Edits to a minibinder against an Actinomycetes histidine kinase

The target was a histidine kinase from an Actinomycetes bacterium, possibly a single domain of it.

Target sequence: MGKSTPEQLALARELHDGIAQDLVALGYSLDLLLASPEISDEVRIGIRNSRFQIDDLISKVRLEIFALRAGPSSITNDSMKRLTDELCPDMQCSIEIQENSVSSDISSELTIITSEILRNITAHARATQVAIKIYLLNNKTCLEISDNGAGGAEVKDGHWGLVGIQERVQKMHGTLALDIQHGTRITILI

Starting binder sequence: GTVIIFTPDNIAIAEVIDEDDGSSTVFEFDFDKGEQRLLEKKGDADPDDNYFKVLETLHKYFL

Computed backbone of the complex, before any changes:
């Protein structure tokens, strides 16, 4: 795959933003239908399933927009600082990246994975601190992201939706570990 | 606490540890076969209760 020019990347982001906005509007249209008492239970279930699919598509489109912004550039303290400033503006963020721990061929995927995890922390964890560590372990890249927020299954702050990340990690033949003792710690080894 | 590890082979290993008494259970989920099994039980752990904790964790974080 050749490199995209800055103009091509900007256009792709604008197209994806437009798609995301259109999907949000479609979701509102389905919400209006769900508010009607006149639809049958069977139709209501079908509309709810479609509404859920729209939320999933919005998430996928936004993840692709973020990947386009990150581009193929290497993961550095500066690029991670910009990412955390954008996604976690109200949290104390610590970033530790071991030199040469991220090869260029996994950089885009790690950026996508990191951003989605940070979005979940911002949306659900009620954390004040987040830590990102990237280092080599047995010649594999280890990404650890942890927070000091509300972890555990009992907390009703919505669903994290990490299945997409797990699927990405599996396709890369890696492991994903989730630890929810005190806050949330996600460890990915690829 | 609960730790869940997804391996590359479409298997998850889940450990639930009671921090007060150190009892624990370890489960294996084989998603290709649709099977789960108890691999280990230490102390006076309740495997059924701990299994539900793993299911709740999977539901909250991965669905």
């Amino acid at each position: 795959m050749g490199k995209s020019t800055p103009e091509q990347l900007a256009l792709a982001r604008e197209l994806h933003d437009g798609i995301a906005q259109d999907l949000v509007a479609l979701g509102y249209s389905l919400d209006l239908l769900l508010a009607s008492p006149e639809i049958s239970d069977e139709v209501r279930i079908g509309i709810r399933n479609s509404r859920f699919q729209i939320d999933d598509l919005i998430s996928k489109v936004r993840l692709e927009i973020f990947a386009l912004r990150a581009g193929p550039s290497s993961i550095t303290n500066d690029s991670m600082k910009r990412l955390t400033d954008e996604l976690c503006p109200d949290m104390q963020c610590s970033i530790e990246i071991q030199e040469n721990s991220v090869s260029s061929d996994i950089s885009s995927e790690l950026t996508i994975i990191t951003s989605e995890i940070l979005r979940n922390i911002t949306a659900h964890a009620r954390a004040t601190q987040v830590a990102i560590k990237i280092y080599l372990l047995n010649n594999k890249t280890c990404l650890e992201i942890s927070d000091n927020g509300a972890g555990g299954a009992e907390v009703k702050d919505g669903h994290w939706g990490l299945v997409g990340i797990q699927e990405r990690v599996q396709k890369m033949h890696g492991t994903l570990a989730l630890d929810i003792q005190h806050g949330t710690r996600i460890t990915i080894l690829i | 606490g609960t730790v869940i590890i997804f391996t590359p082979d479409n298997i998850a290993i889940a450990e639930v540890i009671d921090e007060d008494d150190g009892s624990s259970t370890v489960f294996e989920f084989d998603f290709d076969k649709g099977e789960q099994r108890l691999l280990e039980k230490k102390g006076d752990a309740d495997p059924d209760d701990n299994y539900f904790k793993v299911l709740e964790t999977l539901h909250k974080y991965f669905l």

All structures and effects reported here came from computational prediction, not measurement.

In step 1, Thr2→Ile/Tyr61→Phe was predicted to make the complex form more readily and became the parent. Ile2, in the binder's first strand, kept the backbone hydrogen bond to target Ile180. Phe61, in the binder's helix, lost a hydrogen bond to target Gly152 but still lay against Trp160, Leu162, Leu178 and Ile180. Shedding hydroxyls may have suited these nonpolar surroundings, though neither edit was tested alone.

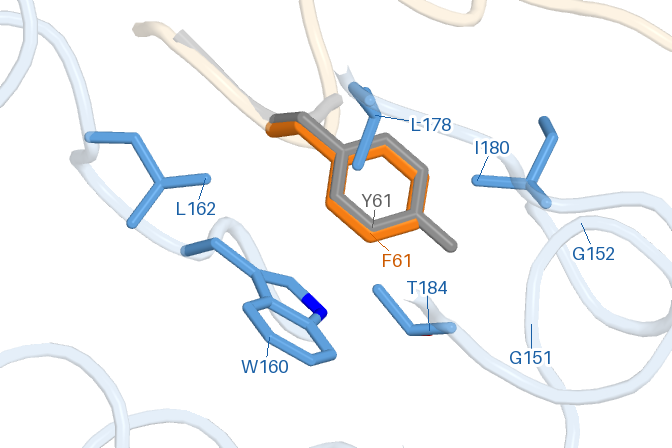
Tyr61→Phe near target Trp160, Leu162, Leu178 and Ile180, with the old side chain gray, the new one orange and target residues blue. Throughout, dashed lines are the polar contacts of just the one model drawn; a bond that most other predictions lack is treated as absent in the text.

For the Thr57→Trp/Lys60→Ala variant in step 2, predicted binding strength fell sharply. Trp57 reached more of the target, adding Gly152 and Val155, but Ala60 gave up the lysine's hydrogen bonds and close packing against target Val155 and Trp160. Either added bulk or the lost lysine could have been responsible.

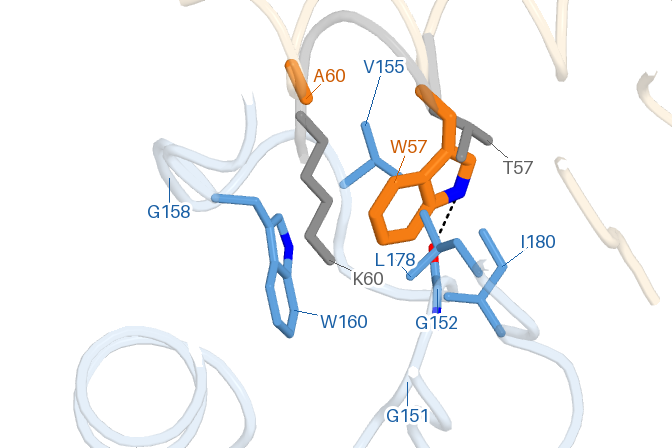
Thr57→Trp/Lys60→Ala near target Gly152, Val155, Trp160 and Ile180.

In step 3, calculations indicated that Gly1→Arg favored complex formation, and it was carried forward. Glycine had only grazed target Gln181, whereas arginine rested against it and formed a salt bridge with Asp179. Pairing opposite charges at the start of the strand probably explained the gain.

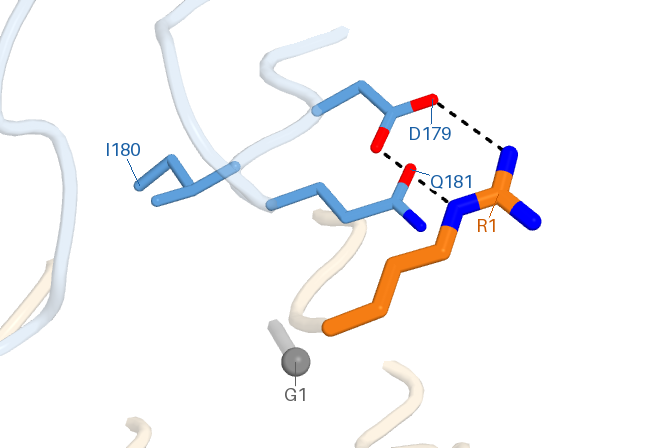
Gly1→Arg near target Asp179 and Gln181.

The predicted outlook for Ile2→Val/Phe62→Gln in step 4 was neutral, and the parent stayed. Val2 preserved the backbone pairing. Gln62 left the ring's site on target Leu162, Gln166, Leu176 and Leu178, but touched His159 and Trp160, which may have compensated.

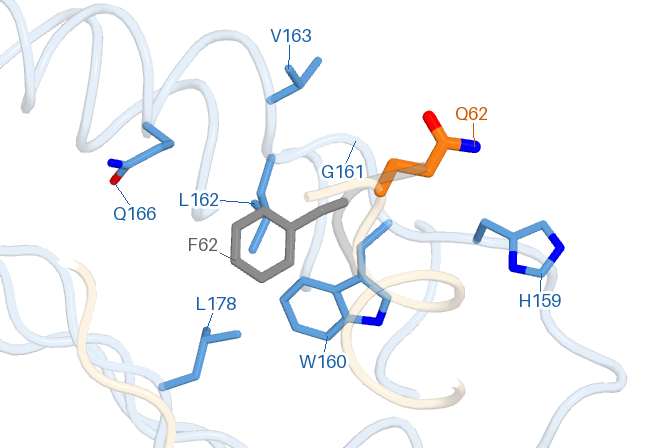
Phe62→Gln near target His159, Trp160, Leu162, Gln166 and Leu178.

Step 5, Val3→Ala/Glu19→Val, was expected to bind worse. Ala3 scarcely reached target Asp179, on which valine had rested, and Val19, in a binder loop, could not keep the hydrogen bond to target Gln181. Alanine also favors strands less than valine does, another possible cost.

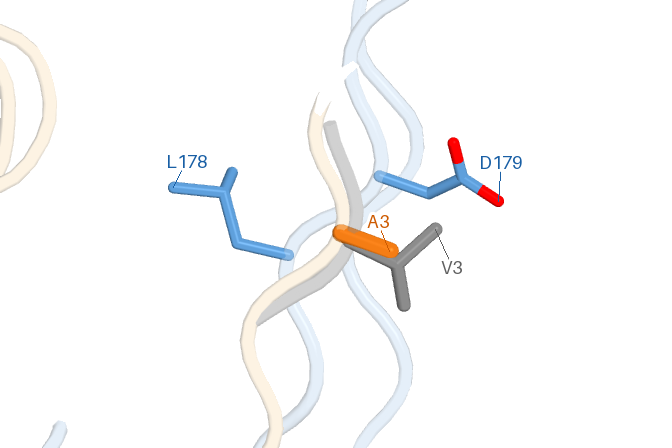
Val3→Ala near target Leu178 and Asp179.

Step 6 examined Glu19→Arg/Glu56→Arg, which left predicted binding about the same and was not kept. Arg19 exchanged the hydrogen bond to target Gln181 for one to His182, while binder position 56 made no lasting contact before or after. The loop apparently accommodated either charge.

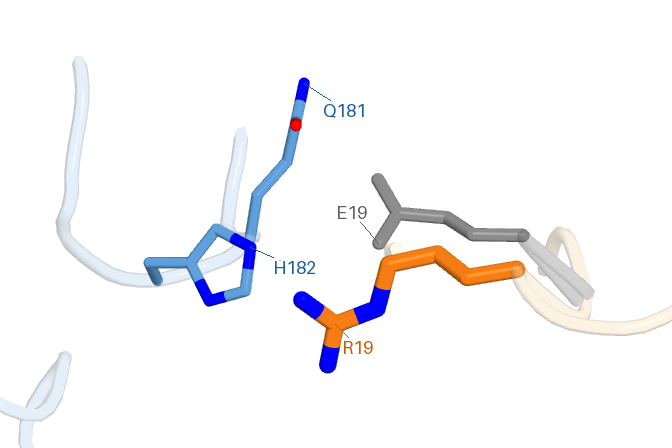
Glu19→Arg near target Gln181 and His182.

With Lys53→Pro/Leu63→Val in step 7, the complex was predicted to form less readily. Neither position had much contact with the target, but binder Phe62 lost touch with target Leu176. Proline lacks the amide hydrogen that helices rely on, so it may have distorted the helix carrying binder residues 60 to 62.

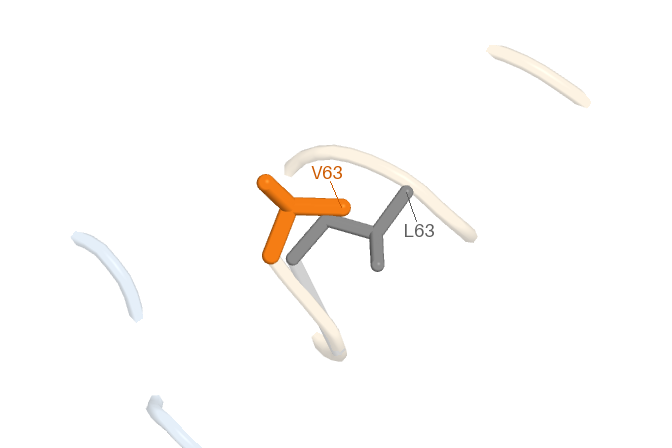
Leu63→Val, with no target residue near enough to be drawn.

For Ile2→Glu/Leu63→Glu in step 8, computed binding strength held steady, and the parent was retained. Glu2 maintained the backbone bond to target Ile180, and Glu63, like leucine, only brushed target His159. Neither side chain was closely engaged, which may explain why charge was tolerated.

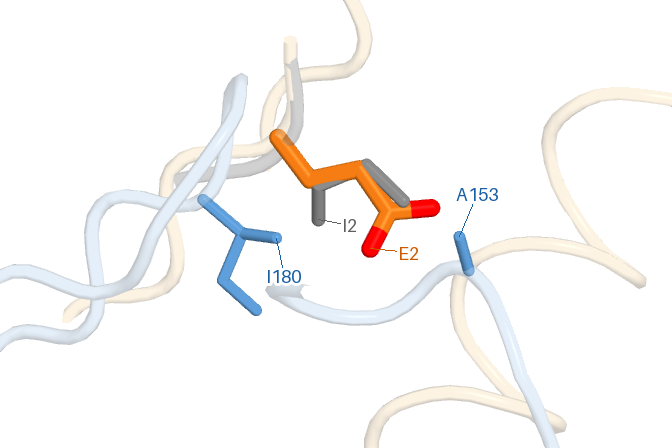
Ile2→Glu near target Ala153 and Ile180.

In step 9, calculations indicated that Ile2→Asn/Glu19→Arg disfavored complex formation. Asn2 kept the backbone pairing, and Arg19 again moved to target His182, so the contacts offered little explanation. Because Arg19 had been tolerated in step 6, asparagine's weak preference for strands was a plausible but unproven cause.

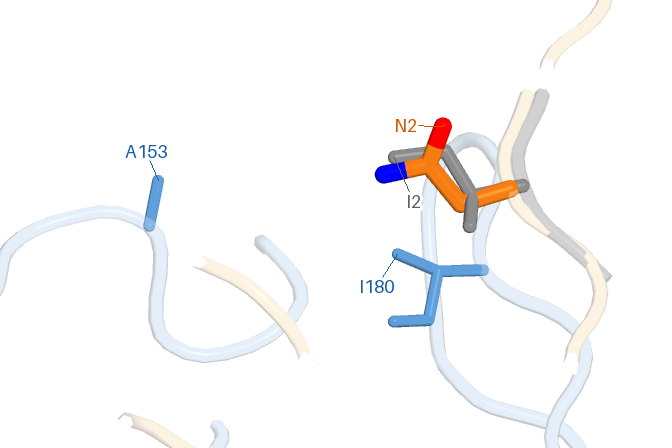
Ile2→Asn near target Ala153 and Ile180.

The predicted outlook for Gln36→Gly/Thr57→Phe in step 10 was strongly negative. Phe57 pressed on target Leu178 and Ile180, which threonine had only skimmed, while binder Phe61 lost contact with Leu178. As in step 2, a large ring at 57 may have crowded the site. Gly36, away from the interface, could also have loosened the binder's fourth strand.

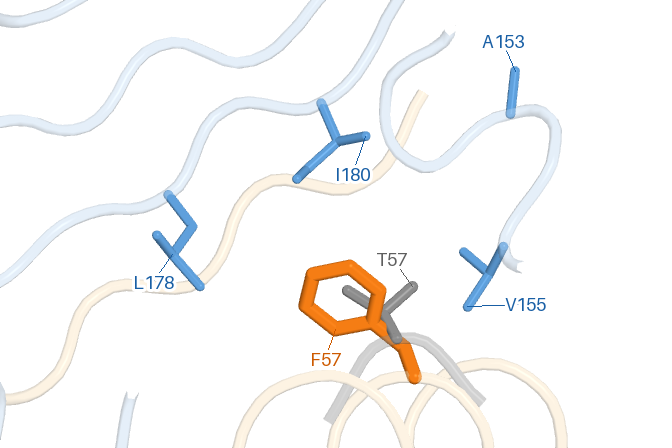
Thr57→Phe near target Leu178 and Ile180.

Step 11, Arg1→Glu, was expected to bind worse. Glutamate still touched target Gln181, but the salt bridge with Asp179 gave way to two negative charges close together. With step 3, this single edit supported a preference for positive charge here.

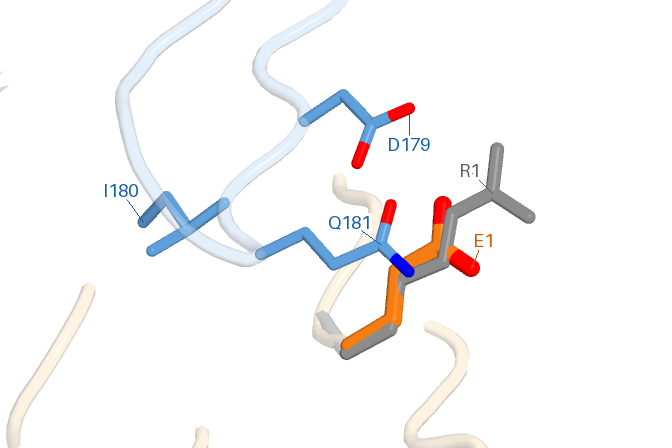
Arg1→Glu near target Asp179 and Gln181.

Step 12 examined Thr7→Tyr/Leu63→Gln, which enhanced predicted binding and became the parent. Threonine had hardly met the target, whereas Tyr7, at the end of the first strand, lay against target Thr175. Gln63 gained a backbone hydrogen bond to target His159, and binder Pro8 and Asn10 gained hydrogen bonds to target Gln170. The ring may have steadied this end of the strand, although its effect was not isolated.

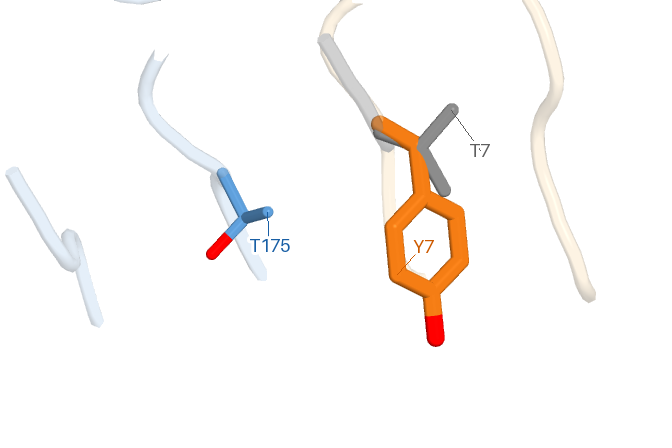
Thr7→Tyr near target Thr175.

With Tyr7→Glu/Pro8→Phe in step 13, the complex was predicted to form far less readily. Glu7 largely withdrew from target Thr175. Phe8 kept the backbone bond to target Gln170 and contact with His173, but no longer rested on Gly174. Losing the tyrosine's flat surface, the proline's rigidity in the loop, or both could have accounted for the drop.

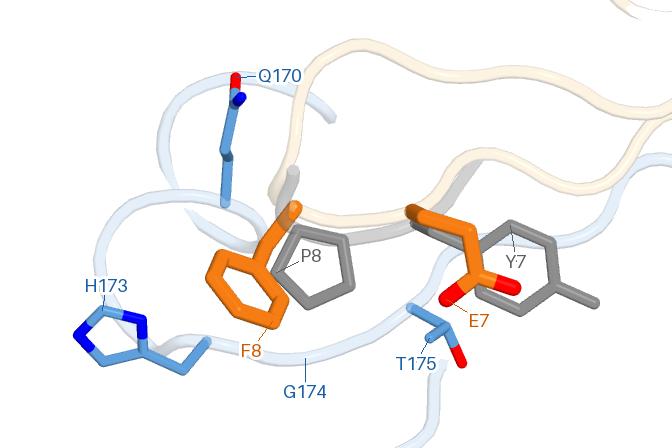
Tyr7→Glu/Pro8→Phe near target Gln170, His173, Gly174 and Thr175.

For Phe6→Leu/Glu19→Ser in step 14, predicted binding strength persisted, and the parent stayed. Leu6 lost side-chain contact with target Leu176 but kept the backbone bond to it and still touched Gln166. Ser19 lost hold of the target altogether, suggesting that the bond to Gln181 was dispensable and that Val3→Ala may have mattered more in step 5.

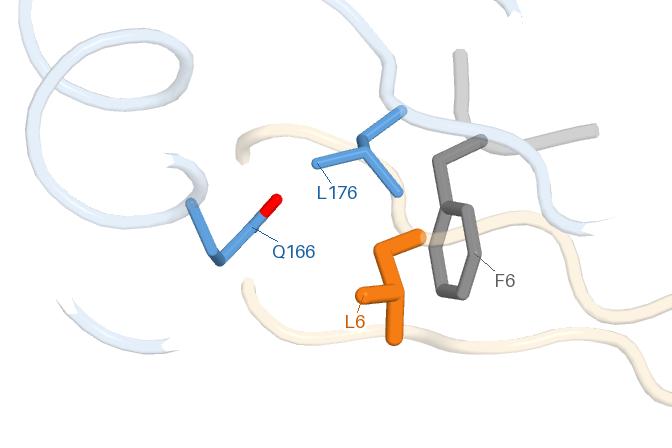
Phe6→Leu near target Gln166 and Leu176.

In step 15, calculations indicated that Ile2→Lys/Phe61→Trp strongly disfavored complex formation. Lys2 kept its backbone pairing and added packing on target Ile180. Trp61 shifted toward target Gly152 and Thr184, losing Trp160, Leu178, Ile180 and the backbone bond to Leu162. The larger ring probably fitted this pocket poorly, though a cost from lysine could not be excluded.

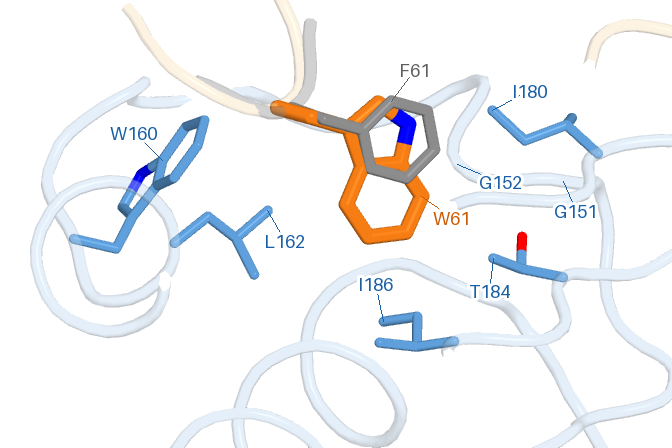
Phe61→Trp near target Gly152, Trp160, Leu162, Ile180 and Thr184.

The predicted outlook for Gln63→Glu in step 16 was neutral, and glutamine was retained. The binder's terminal residue lost its backbone bond to target His159 and only grazed His159 and Val163. That bond thus seemed to contribute little, pointing indirectly to Tyr7 in step 12.

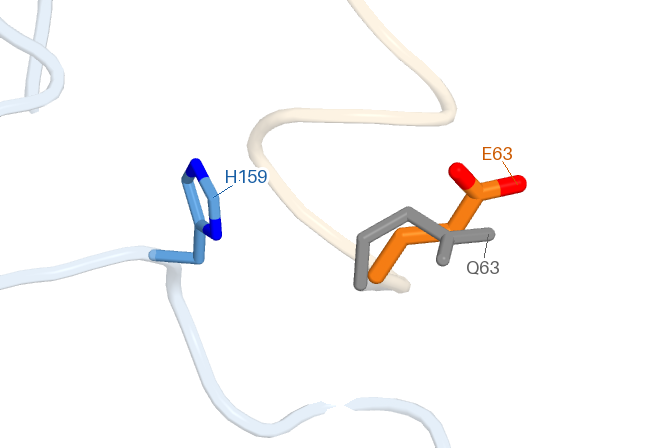
Gln63→Glu near target His159.

Step 17, Glu19→Asp/His59→Tyr, was expected to leave binding about unchanged and was not kept. The shorter Asp19 still hydrogen-bonded to target Gln181. Tyr59, in the helix, made no lasting contact, but histidine had only brushed target His159, so there was apparently little to lose.

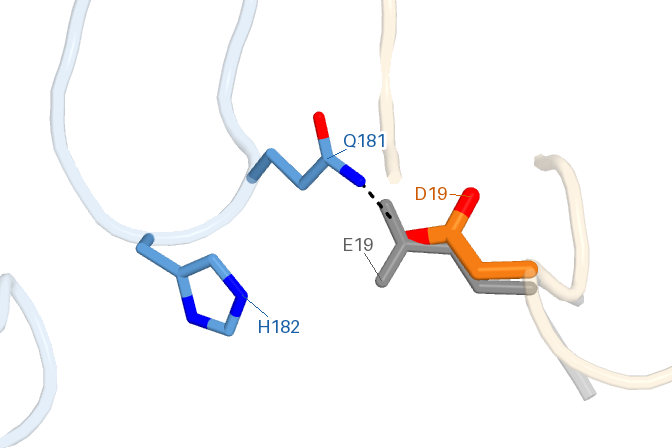
Glu19→Asp near target Gln181 and His182.

The best design came from step 12 and carried Gly1→Arg/Thr2→Ile/Thr7→Tyr/Tyr61→Phe/Leu63→Gln. It was predicted to bind far better than the starting design, with a confidently modelled interface.

Final binder sequence: RIVIIFYPDNIAIAEVIDEDDGSSTVFEFDFDKGEQRLLEKKGDADPDDNYFKVLETLHKFFQ

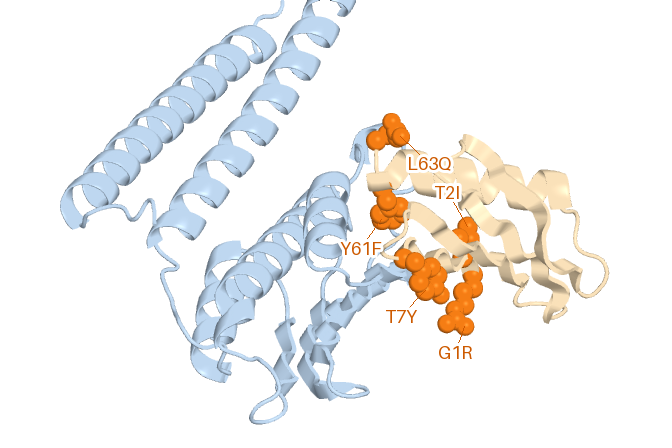
The final complex, with the target pale blue, the binder pale orange and side chains that differ from the start shown as orange spheres.

Overall, the predictions favored a binder that engaged this target in two places. The first was a strand pairing, through the backbone of binder positions 2, 4 and 6, with target Ile180, Leu178 and Leu176. It was best served by a positive charge at 1 facing target Asp179 and, on the evidence of paired edits, by valine at 3, a hydrophobic residue at 6, tyrosine at 7 against target Thr175, and proline at 8. The second was the end of the binder's helix, with Lys60 along target Trp160 and Phe61 among target Trp160, Leu162, Leu178 and Ile180. Binder Phe62 added packing, although glutamine was tolerated, and positions 2, 19, 59 and 63 each accepted some substitutions.

The predictions argued directly against a negative charge at binder position 1. Less certainly, because the edits came in pairs, they disfavored large rings at 57, tryptophan at 61, alanine at 3 or 60, asparagine at 2, replacing Tyr7 and Pro8 together, and proline within the helix or glycine at 36.